Scientist: The target is a Thermoprotei phosphomevalonate dehydratase small subunit-like domain-containing protein: MVIKYRIRTIVEGDVEGKGLVINQAVSFLGDLDPKNGVLLGKYLVKDLILFIPYGKGSTVGSYVIYGLKKYGNSPKAIVMSSADAVTITGCILADIPLFDGLPIEFFKKERMIERVRIKDNICEVFE

The starting antibody Fv, numbered sequentially along each chain, is: VH: QVQLQESGPGLVKPSETLSLTCSISGVSDEIRLDSWIRQSPGKGLEWIGYILDDVFPNYNPSLKSRLTISVDTSKNQFSLKITSVTAADTAVYYCASAIIGGSRSVEYWGQGTPVTVSS VL: EIVLTQSPATLSVSPGGRASLSCRASQSIDDDLSWYQQKPGQAPRLVIYGDSNRATDISPRFSGSRSGTDFNLTISRMQSGDFAVYFCQQWFQNPLTFGQGTKLEIK

Predicted starting complex, target first:
């Protein structure tokens, strides 16, 4: 079964891969270790399509997102309910595809998604 | 560990350019935010600007029109220039660094170098 | 620009005593506040980051806390090396700003 969501493109990129859905706001300065690519002390984010409802916290968090790119630990993309300025700036600096516009109900359960495809402002979720 | 050392003239004439260099040693593969900060009796500690990963500068708006931070990656150095200086630019100048993903703060400081703007 | 207001300007404490230093932010800065110690003729030294985390090699006698936009640095069992000027600094947004300092002196 595929479910299609209309999304807004903030940083362009066609991507396909496994998804990781996070069910809480993320402070990139506090919750992300860019050198090891670890989010929330337990998730390796490299090459995943990362679904986060909201970001929060310091503008320095943008530089932590940049650090993911420099250490070779970038996710394939980030998809949000509503993108915040810190995430937008970080993804621009790191050239990480960024999208928003998913309904908040999408993020109610932390889970892995076997296949996600993003193209032409459509996020296709195969679960 | 990261170590920083400021160098440059301690005396600069009014209207001329203040020019300082920071040499960095003990570097690793970690991404740095390299900063200039100054301290004077009248203004206390004042952030001048920083540069992320030798590429992305950000400047204090109060100094931006007179200010340049530049990098020489081959020498592990970054530099500060402030043009058209006045007595208000007299301060102790520090270079300092933060590690991105580290302590979320400027952690490594040079010893500081006093600069006086005087005829 | 975010203003950090420190109080008191000077605090006198007997050796072995306890000091509490205040820093108030002019707007919400989450937990993105650092505390620095500065002794005469020296550069500032990081003591606390992220409002409550001790920097490397900082004694557990130093602790930080936050209530809303009010931040505190507490130093228990004051030792001779703790008498210095303390600055808070916000890392929430540019321009980065420092408080004016609290001088902690021997009573």
């Amino acid at each position: 079964m595929v479910i299609k969501y209309r999304i807004r493109t903030i940083v362009e990129g066609d991507v396909e891969g496994k998804g990781l859905v996070i069910n809480q706001a993320v402070s990139f300065l506090g919750d992300l270790d860019p050198k090891n690519g670890v989010l929330l002390g337990k998730y390796l984010v490299k090459d995943l399509i990362l679904f986060i409802p909201y970001g929060k916290g310091s503008t320095v968090g943008s530089y932590v997102i940049y650090g993911l790119k420099k250490y070779g630990n970038s996710p394939k993309a980030i998809v949000m309910s509503s993108a915040d300025a810190v995430t937008i700036t970080g993804c621009i600096l790191a050239d990480i595809p960024l999208f928003d516009g998913l309904p908040i109900e999408f993020f109610k359960k932390e889970r892995m998604i076997e296949r996600v495809r993003i193209k032409d402002n459509i996020c296709e979720v195969f679960e | 560990q990261v170590q920083l050392q400021e160098s440059g003239p301690g005396l600069v004439k009014p209207s001329e350019t203040l020019s300082l260099t920071c040499s960095i040693s003990g570097v690793s593969d970690e991404i740095r935010l390299d900063s200039w900060i100054r301290q004077s009796p009248g203004k206390g500690l004042e952030w001048i600007g920083y540069i992320l990963d030798d590429v992305f500068p950000n400047y204090n708006p109060s100094l931006k029109s007179r200010l340049t931070i530049s990098v020489d990656t081959s020498k592990n150095q970054f530099s500060l220039k402030i043009t058209s200086v006045t007595a208000a630019d007299t301060a102790v100048y520090y270079c300092a660094s933060a590690i991105i993903g580290g302590s979320r703060s400027v952690e490594y400081w040079g010893q500081g170098t006093p600069v006086t703007v005087s005829s | 620009e975010i203003v950090l207001t420190q109080s008191p300007a000077t605090l006198s404490v007997s050796p072995g005593g306890r000091a509490s230093l205040s820093c108030r932010a002019s707007q919400s800065i989450d937990d993105d506040l650092s505390w620095y110690q500065q002794k005469p003729g020296q550069a500032p030294r990081l003591v606390i980051y992220g409002d409550s985390n001790r920097a490397t090699d900082i004694s557990p006698r130093f602790s930080g806390s936050r209530s809303g936009t009010d931040f505190n640095l507490t130093i228990s069992r004051m030792q001779s090396g703790d008498f210095a000027v303390y600055f808070c600094q916000q890392w929430f947004q540019n321009p980065l700003t420092f408080g004016q300092g609290t001088k902690l002196e021997i009573k």

Colleague: All structures and binding outcomes here are predicted, not measured.

Scientist: Heavy-chain I31→Y and Y50→H would impair recognition. True?

Colleague: True, predicted recognition suffers. Y31 adds hydrogen bonds to the target backbone, but the smaller H50 stops packing against target Y63, keeping only the hydrogen bond. Lost packing may outweigh the polar gains.

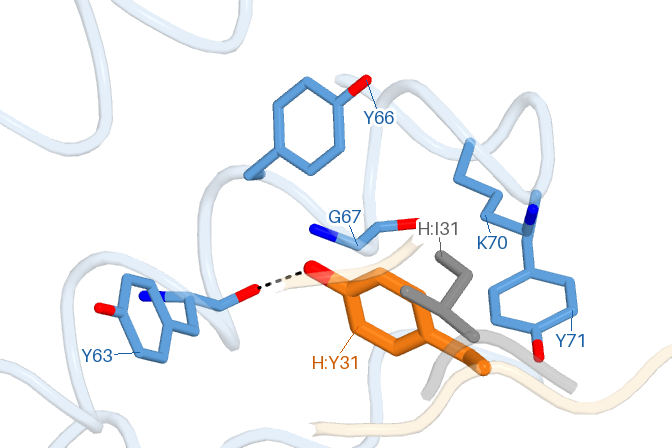
Heavy-chain I31→Y (old side chain gray, new orange) with target Y63, Y66 and Y71 (blue). Only one of the repeated predictions is pictured each time, with dashes for its possible hydrogen bonds; the discussion ignores those that don't recur across predictions.

Scientist: Do heavy-chain Y50→N and I100→F improve binding?

Colleague: No, predicted binding is far worse. Both original residues lie against target Y63, but the variant has no reliable pose to explain the drop.

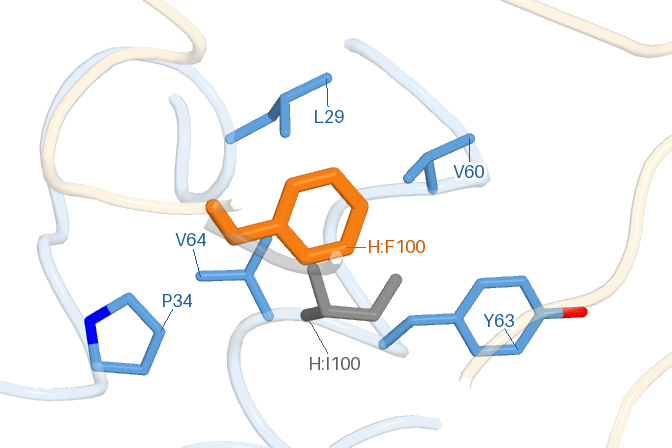
Heavy-chain I100→F with target V60, Y63 and V64.

Scientist: Would heavy-chain L33→E and F56→W strengthen the grip?

Colleague: No, the modelled grip weakens sharply, and the pose is uncertain. L33 originally meets target Y63, and F56 meets target Y66 and L93. Charge or extra bulk may suit that hydrophobic surface poorly.

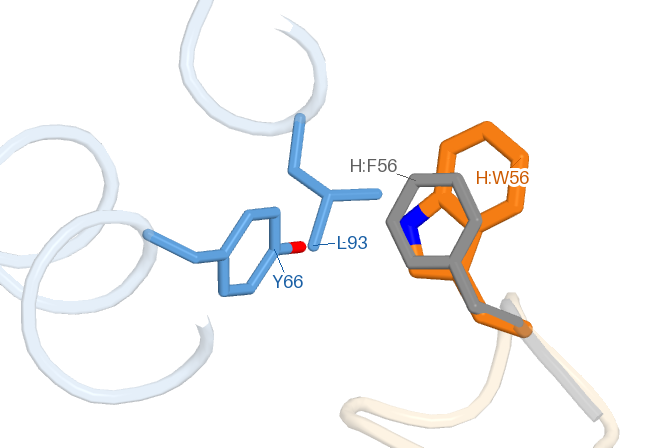
Heavy-chain F56→W, overlaid on the earlier pose, with target Y66 and L93.

Scientist: Light-chain D30→E and Q93→D would impair recognition. True?

Colleague: Not true; predicted recognition improves, making this the template we build on. D93 hydrogen-bonds and packs with target T59, which glutamine only grazed. That may explain the gain, since E30 merely brushes target K56 and G57.

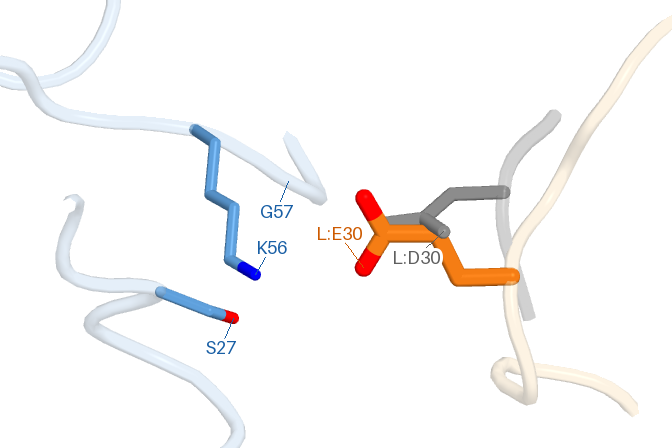
Light-chain D30→E with target K56 and G57.

Scientist: Do heavy-chain I31→L and E107→H improve binding?

Colleague: Yes, predicted binding rises, and both join the template. L31 trades packing on target Y66 and K70 for G67, keeping Y71. Leucine's branching may fit this helix better. Position 107 has no lasting contact either way.

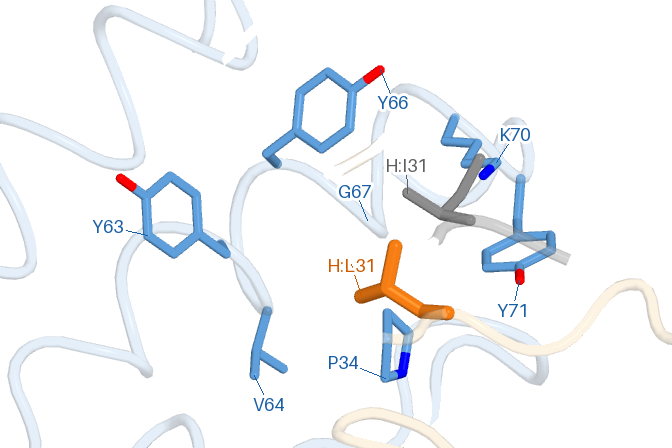
Heavy-chain I31→L with target Y66, G67, K70 and Y71.

Scientist: Would heavy-chain Y50→F, F56→V and G102→H, with light-chain D93→S, strengthen the grip?

Colleague: No, the predicted grip is much weaker. F50 still meets target Y63, but V56 loses the ring's contacts with target Y63, Y66 and L93, probably for lack of reach. S93 only grazes target T59, and H102 makes no stable contact.

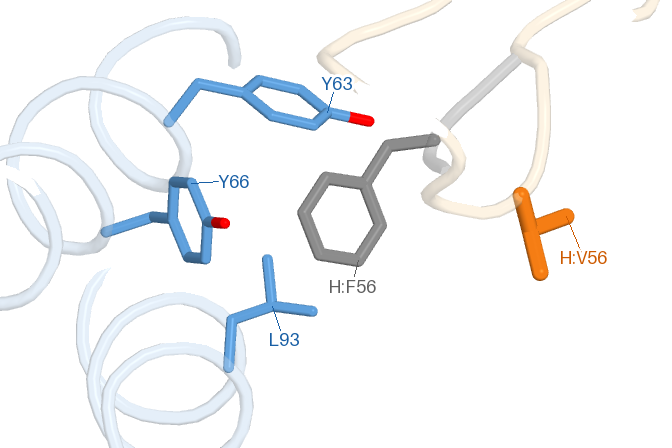
Heavy-chain F56→V with target Y63, Y66 and L93.

Scientist: Heavy-chain E30→G and I100→Y, with light-chain F92→Y and D93→N, would impair recognition. True?

Colleague: True, predicted recognition falls steeply. G30 loses a salt bridge to target K35, as does heavy-chain D29. Y100 gains target L29 but leaves Y63 and V64, while both light-chain swaps reduce contact with target T59.

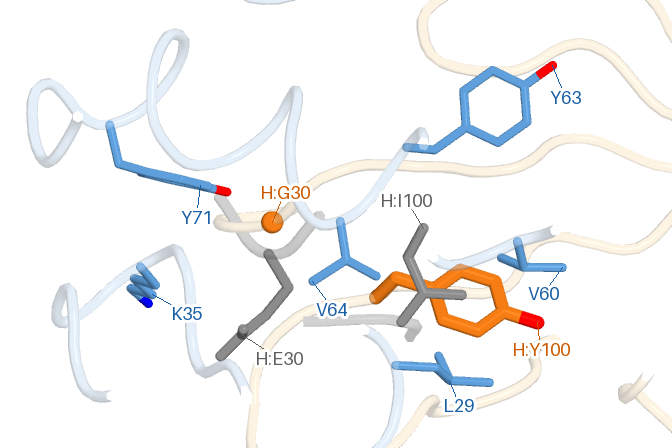
Heavy-chain I100→Y and E30→G with target L29, K35, V60 and Y71.

Scientist: Do heavy-chain D29→E, G102→P and R104→W, with light-chain D32→R, improve binding?

Colleague: No, computed binding is far worse, although P102 and W104 add contacts. E29 loses the salt bridge to target K35, and R32 leaves target S58 for S27 and L29. Those original polar links may matter more.

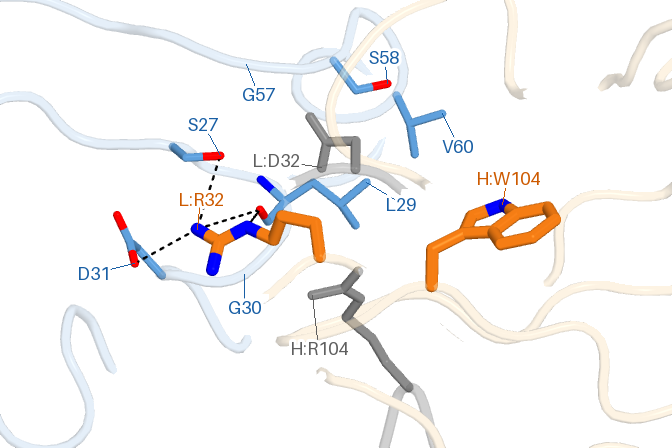
Light-chain D32→R and heavy-chain R104→W with target S27, L29, S58 and V60.

Scientist: Would heavy-chain L31→F and light-chain D32→E strengthen the grip?

Colleague: No, predicted binding stays roughly level, so the template stands. F31 spreads across more of the target helix, but its backbone hydrogen bond to target Y71 disappears, as does position 32's bond to target S58. Gains and losses may cancel.

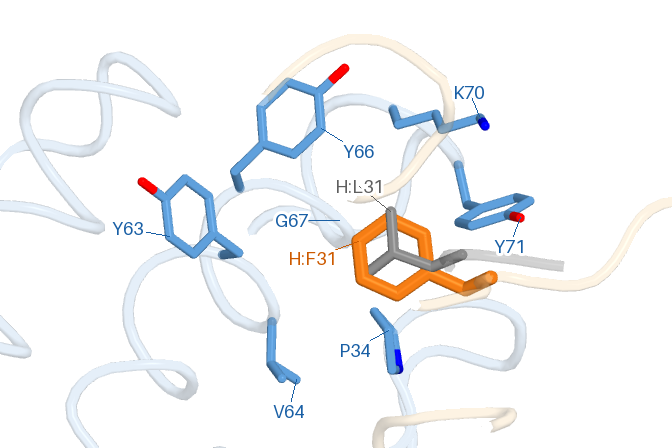
Heavy-chain L31→F with target P34, Y63, Y66 and Y71.

Scientist: Heavy-chain R104→E and light-chain E30→D would impair recognition. True?

Colleague: True, predicted recognition declines. E104 gives up arginine's packing against target L29. D30 loses the hydrogen bond to target G57's backbone, perhaps because aspartate is one carbon shorter.

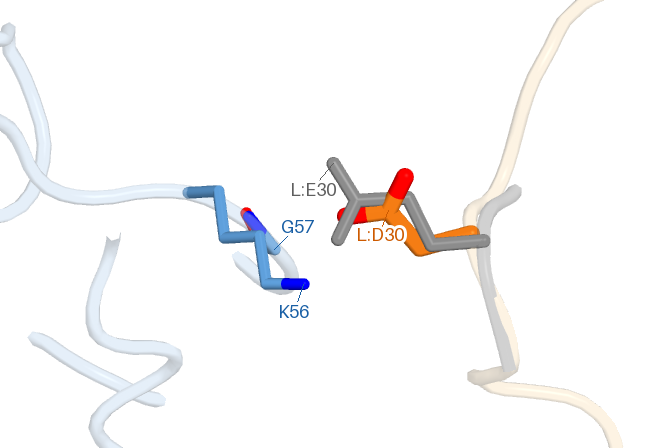
Light-chain E30→D with target K56 and G57.

Scientist: Do heavy-chain N58→V and R104→T improve binding?

Colleague: No, the variant is predicted to bind worse. Valine's side chain cannot replace asparagine's hydrogen bond to target Y63, and the short T104 loses contact with target L29.

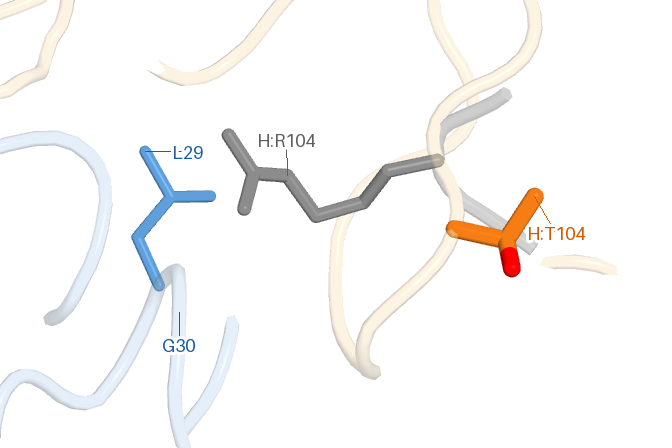
Heavy-chain R104→T with target L29 and G30.

Scientist: Would heavy-chain I100→L and R104→F strengthen the grip?

Colleague: No, the modelled grip weakens. Both new side chains lie against target L29 and V60, though L100 loses target Y63. With packing gained as well as lost, the contacts offer no clear explanation.

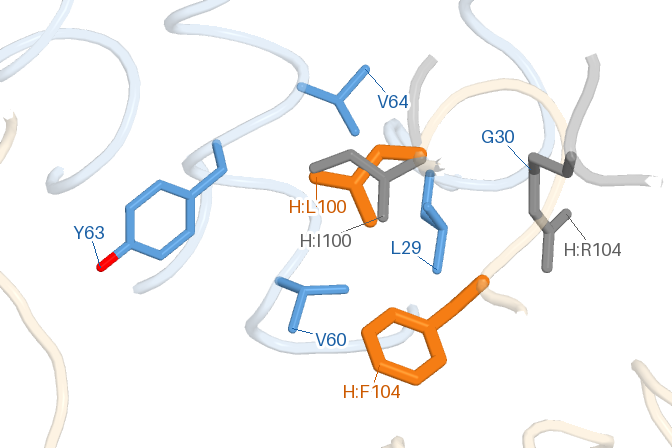
Heavy-chain I100→L and R104→F with target L29, V60 and Y63.

Scientist: Heavy-chain L31→Y, L33→Q and N58→F, with light-chain E30→S, would impair recognition. True?

Colleague: True, predicted recognition drops. The pose shifts: Y31 reaches target P34 and K35, and S30 bonds to target K56 instead of G57. Polar Q33 loses target V60, and F58 replaces a hydrogen bond to target Y63 with packing. No single cause stands out.

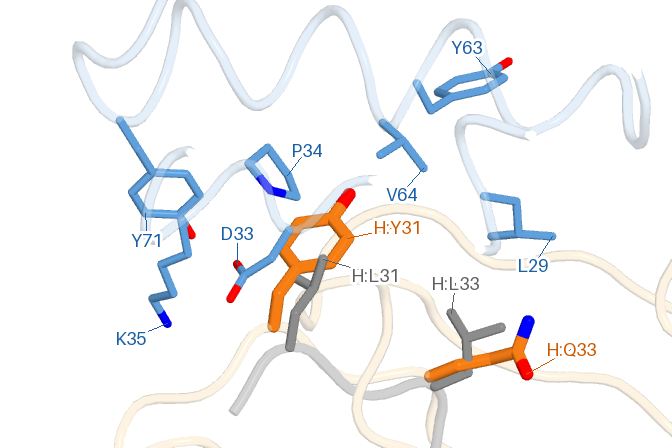
Heavy-chain L31→Y and L33→Q with target L29, P34, K35 and Y71, the old binder overlaid on the new pose.

Scientist: Do heavy-chain L31→I and D53→E improve binding?

Colleague: No, predicted binding falls sharply. I31 trades target G67 for K70. E53 keeps the salt bridge to target K70 but loses the hydrogen bond to Y66, suggesting that length matters alongside charge.

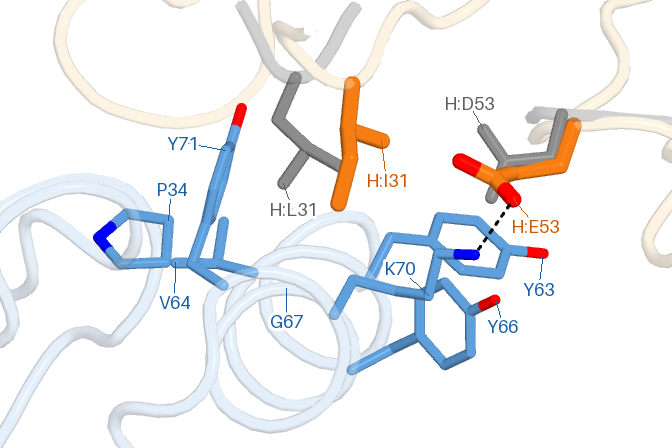
Heavy-chain L31→I and D53→E with target Y66, G67, K70 and Y71.

Scientist: Would heavy-chain I100→L and light-chain F92→E strengthen the grip?

Colleague: No, the expected grip is weaker. L100 keeps target V60 but loses Y63 and V64, while E92 retains only part of the hydrogen bonding to target T59. Either could contribute.

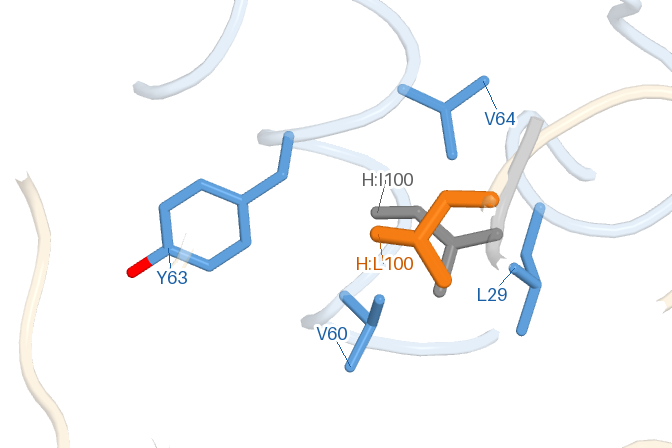
Heavy-chain I100→L with target V60, Y63 and V64.

Scientist: Heavy-chain L52→V and S103→T, with light-chain W91→Y and N94→P, would impair recognition. True?

Colleague: Not true; predicted recognition improves, and all four enter the template. Y91 adds packing on target L29 and keeps its backbone bond to S58. P94 settles against target T59, possibly stiffening its own loop. V52 keeps target Y63 but loses Y66, and T103 just brushes target G30. No swap earns the credit alone.

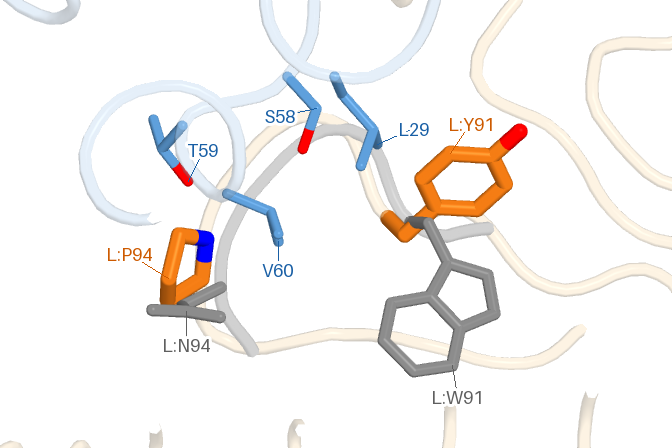
Light-chain W91→Y and N94→P with target L29, S58 and T59.

Scientist: Which design is best overall?

Colleague: This last one, predicted to bind far better than the start. It carries heavy-chain I31→L, L52→V, S103→T and E107→H, plus light-chain D30→E, W91→Y, Q93→D and N94→P: VH: QVQLQESGPGLVKPSETLSLTCSISGVSDELRLDSWIRQSPGKGLEWIGYIVDDVFPNYNPSLKSRLTISVDTSKNQFSLKITSVTAADTAVYYCASAIIGGTRSVHYWGQGTPVTVSS VL: EIVLTQSPATLSVSPGGRASLSCRASQSIEDDLSWYQQKPGQAPRLVIYGDSNRATDISPRFSGSRSGTDFNLTISRMQSGDFAVYFCQQYFDPPLTFGQGTKLEIK

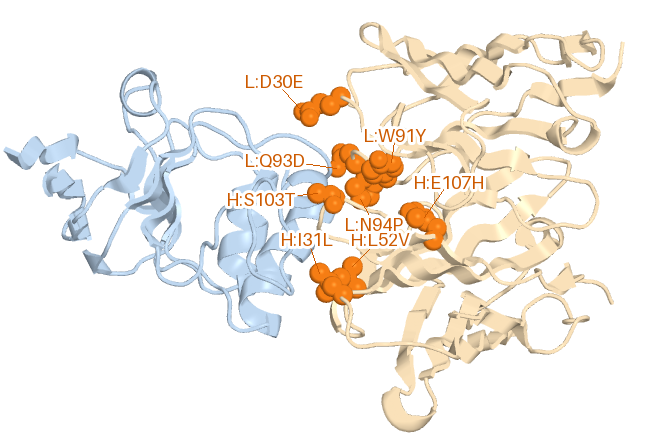
The final complex, target pale blue and binder pale orange, with changed side chains as orange spheres.

Scientist: What does this target want from a binder?

Colleague: The predictions favor hydrophobic packing along its helix: heavy-chain Y50, V52 and F56 around target Y63, heavy-chain L31 by target Y66, and heavy-chain L33 and I100 by target V60. A short acid, heavy-chain D53, links target Y66 and K70. Along the target's K56 to T59 stretch, they favor light-chain acids E30, D32 and D93, aromatics Y91 and F92 with their backbone hydrogen bonds, and P94.

They disfavor replacing heavy-chain F56, I100 or R104, making heavy-chain L33 polar, lengthening heavy-chain D53, or reversing the charge of light-chain D32. Because the swaps come in groups, each single-position preference remains an inference.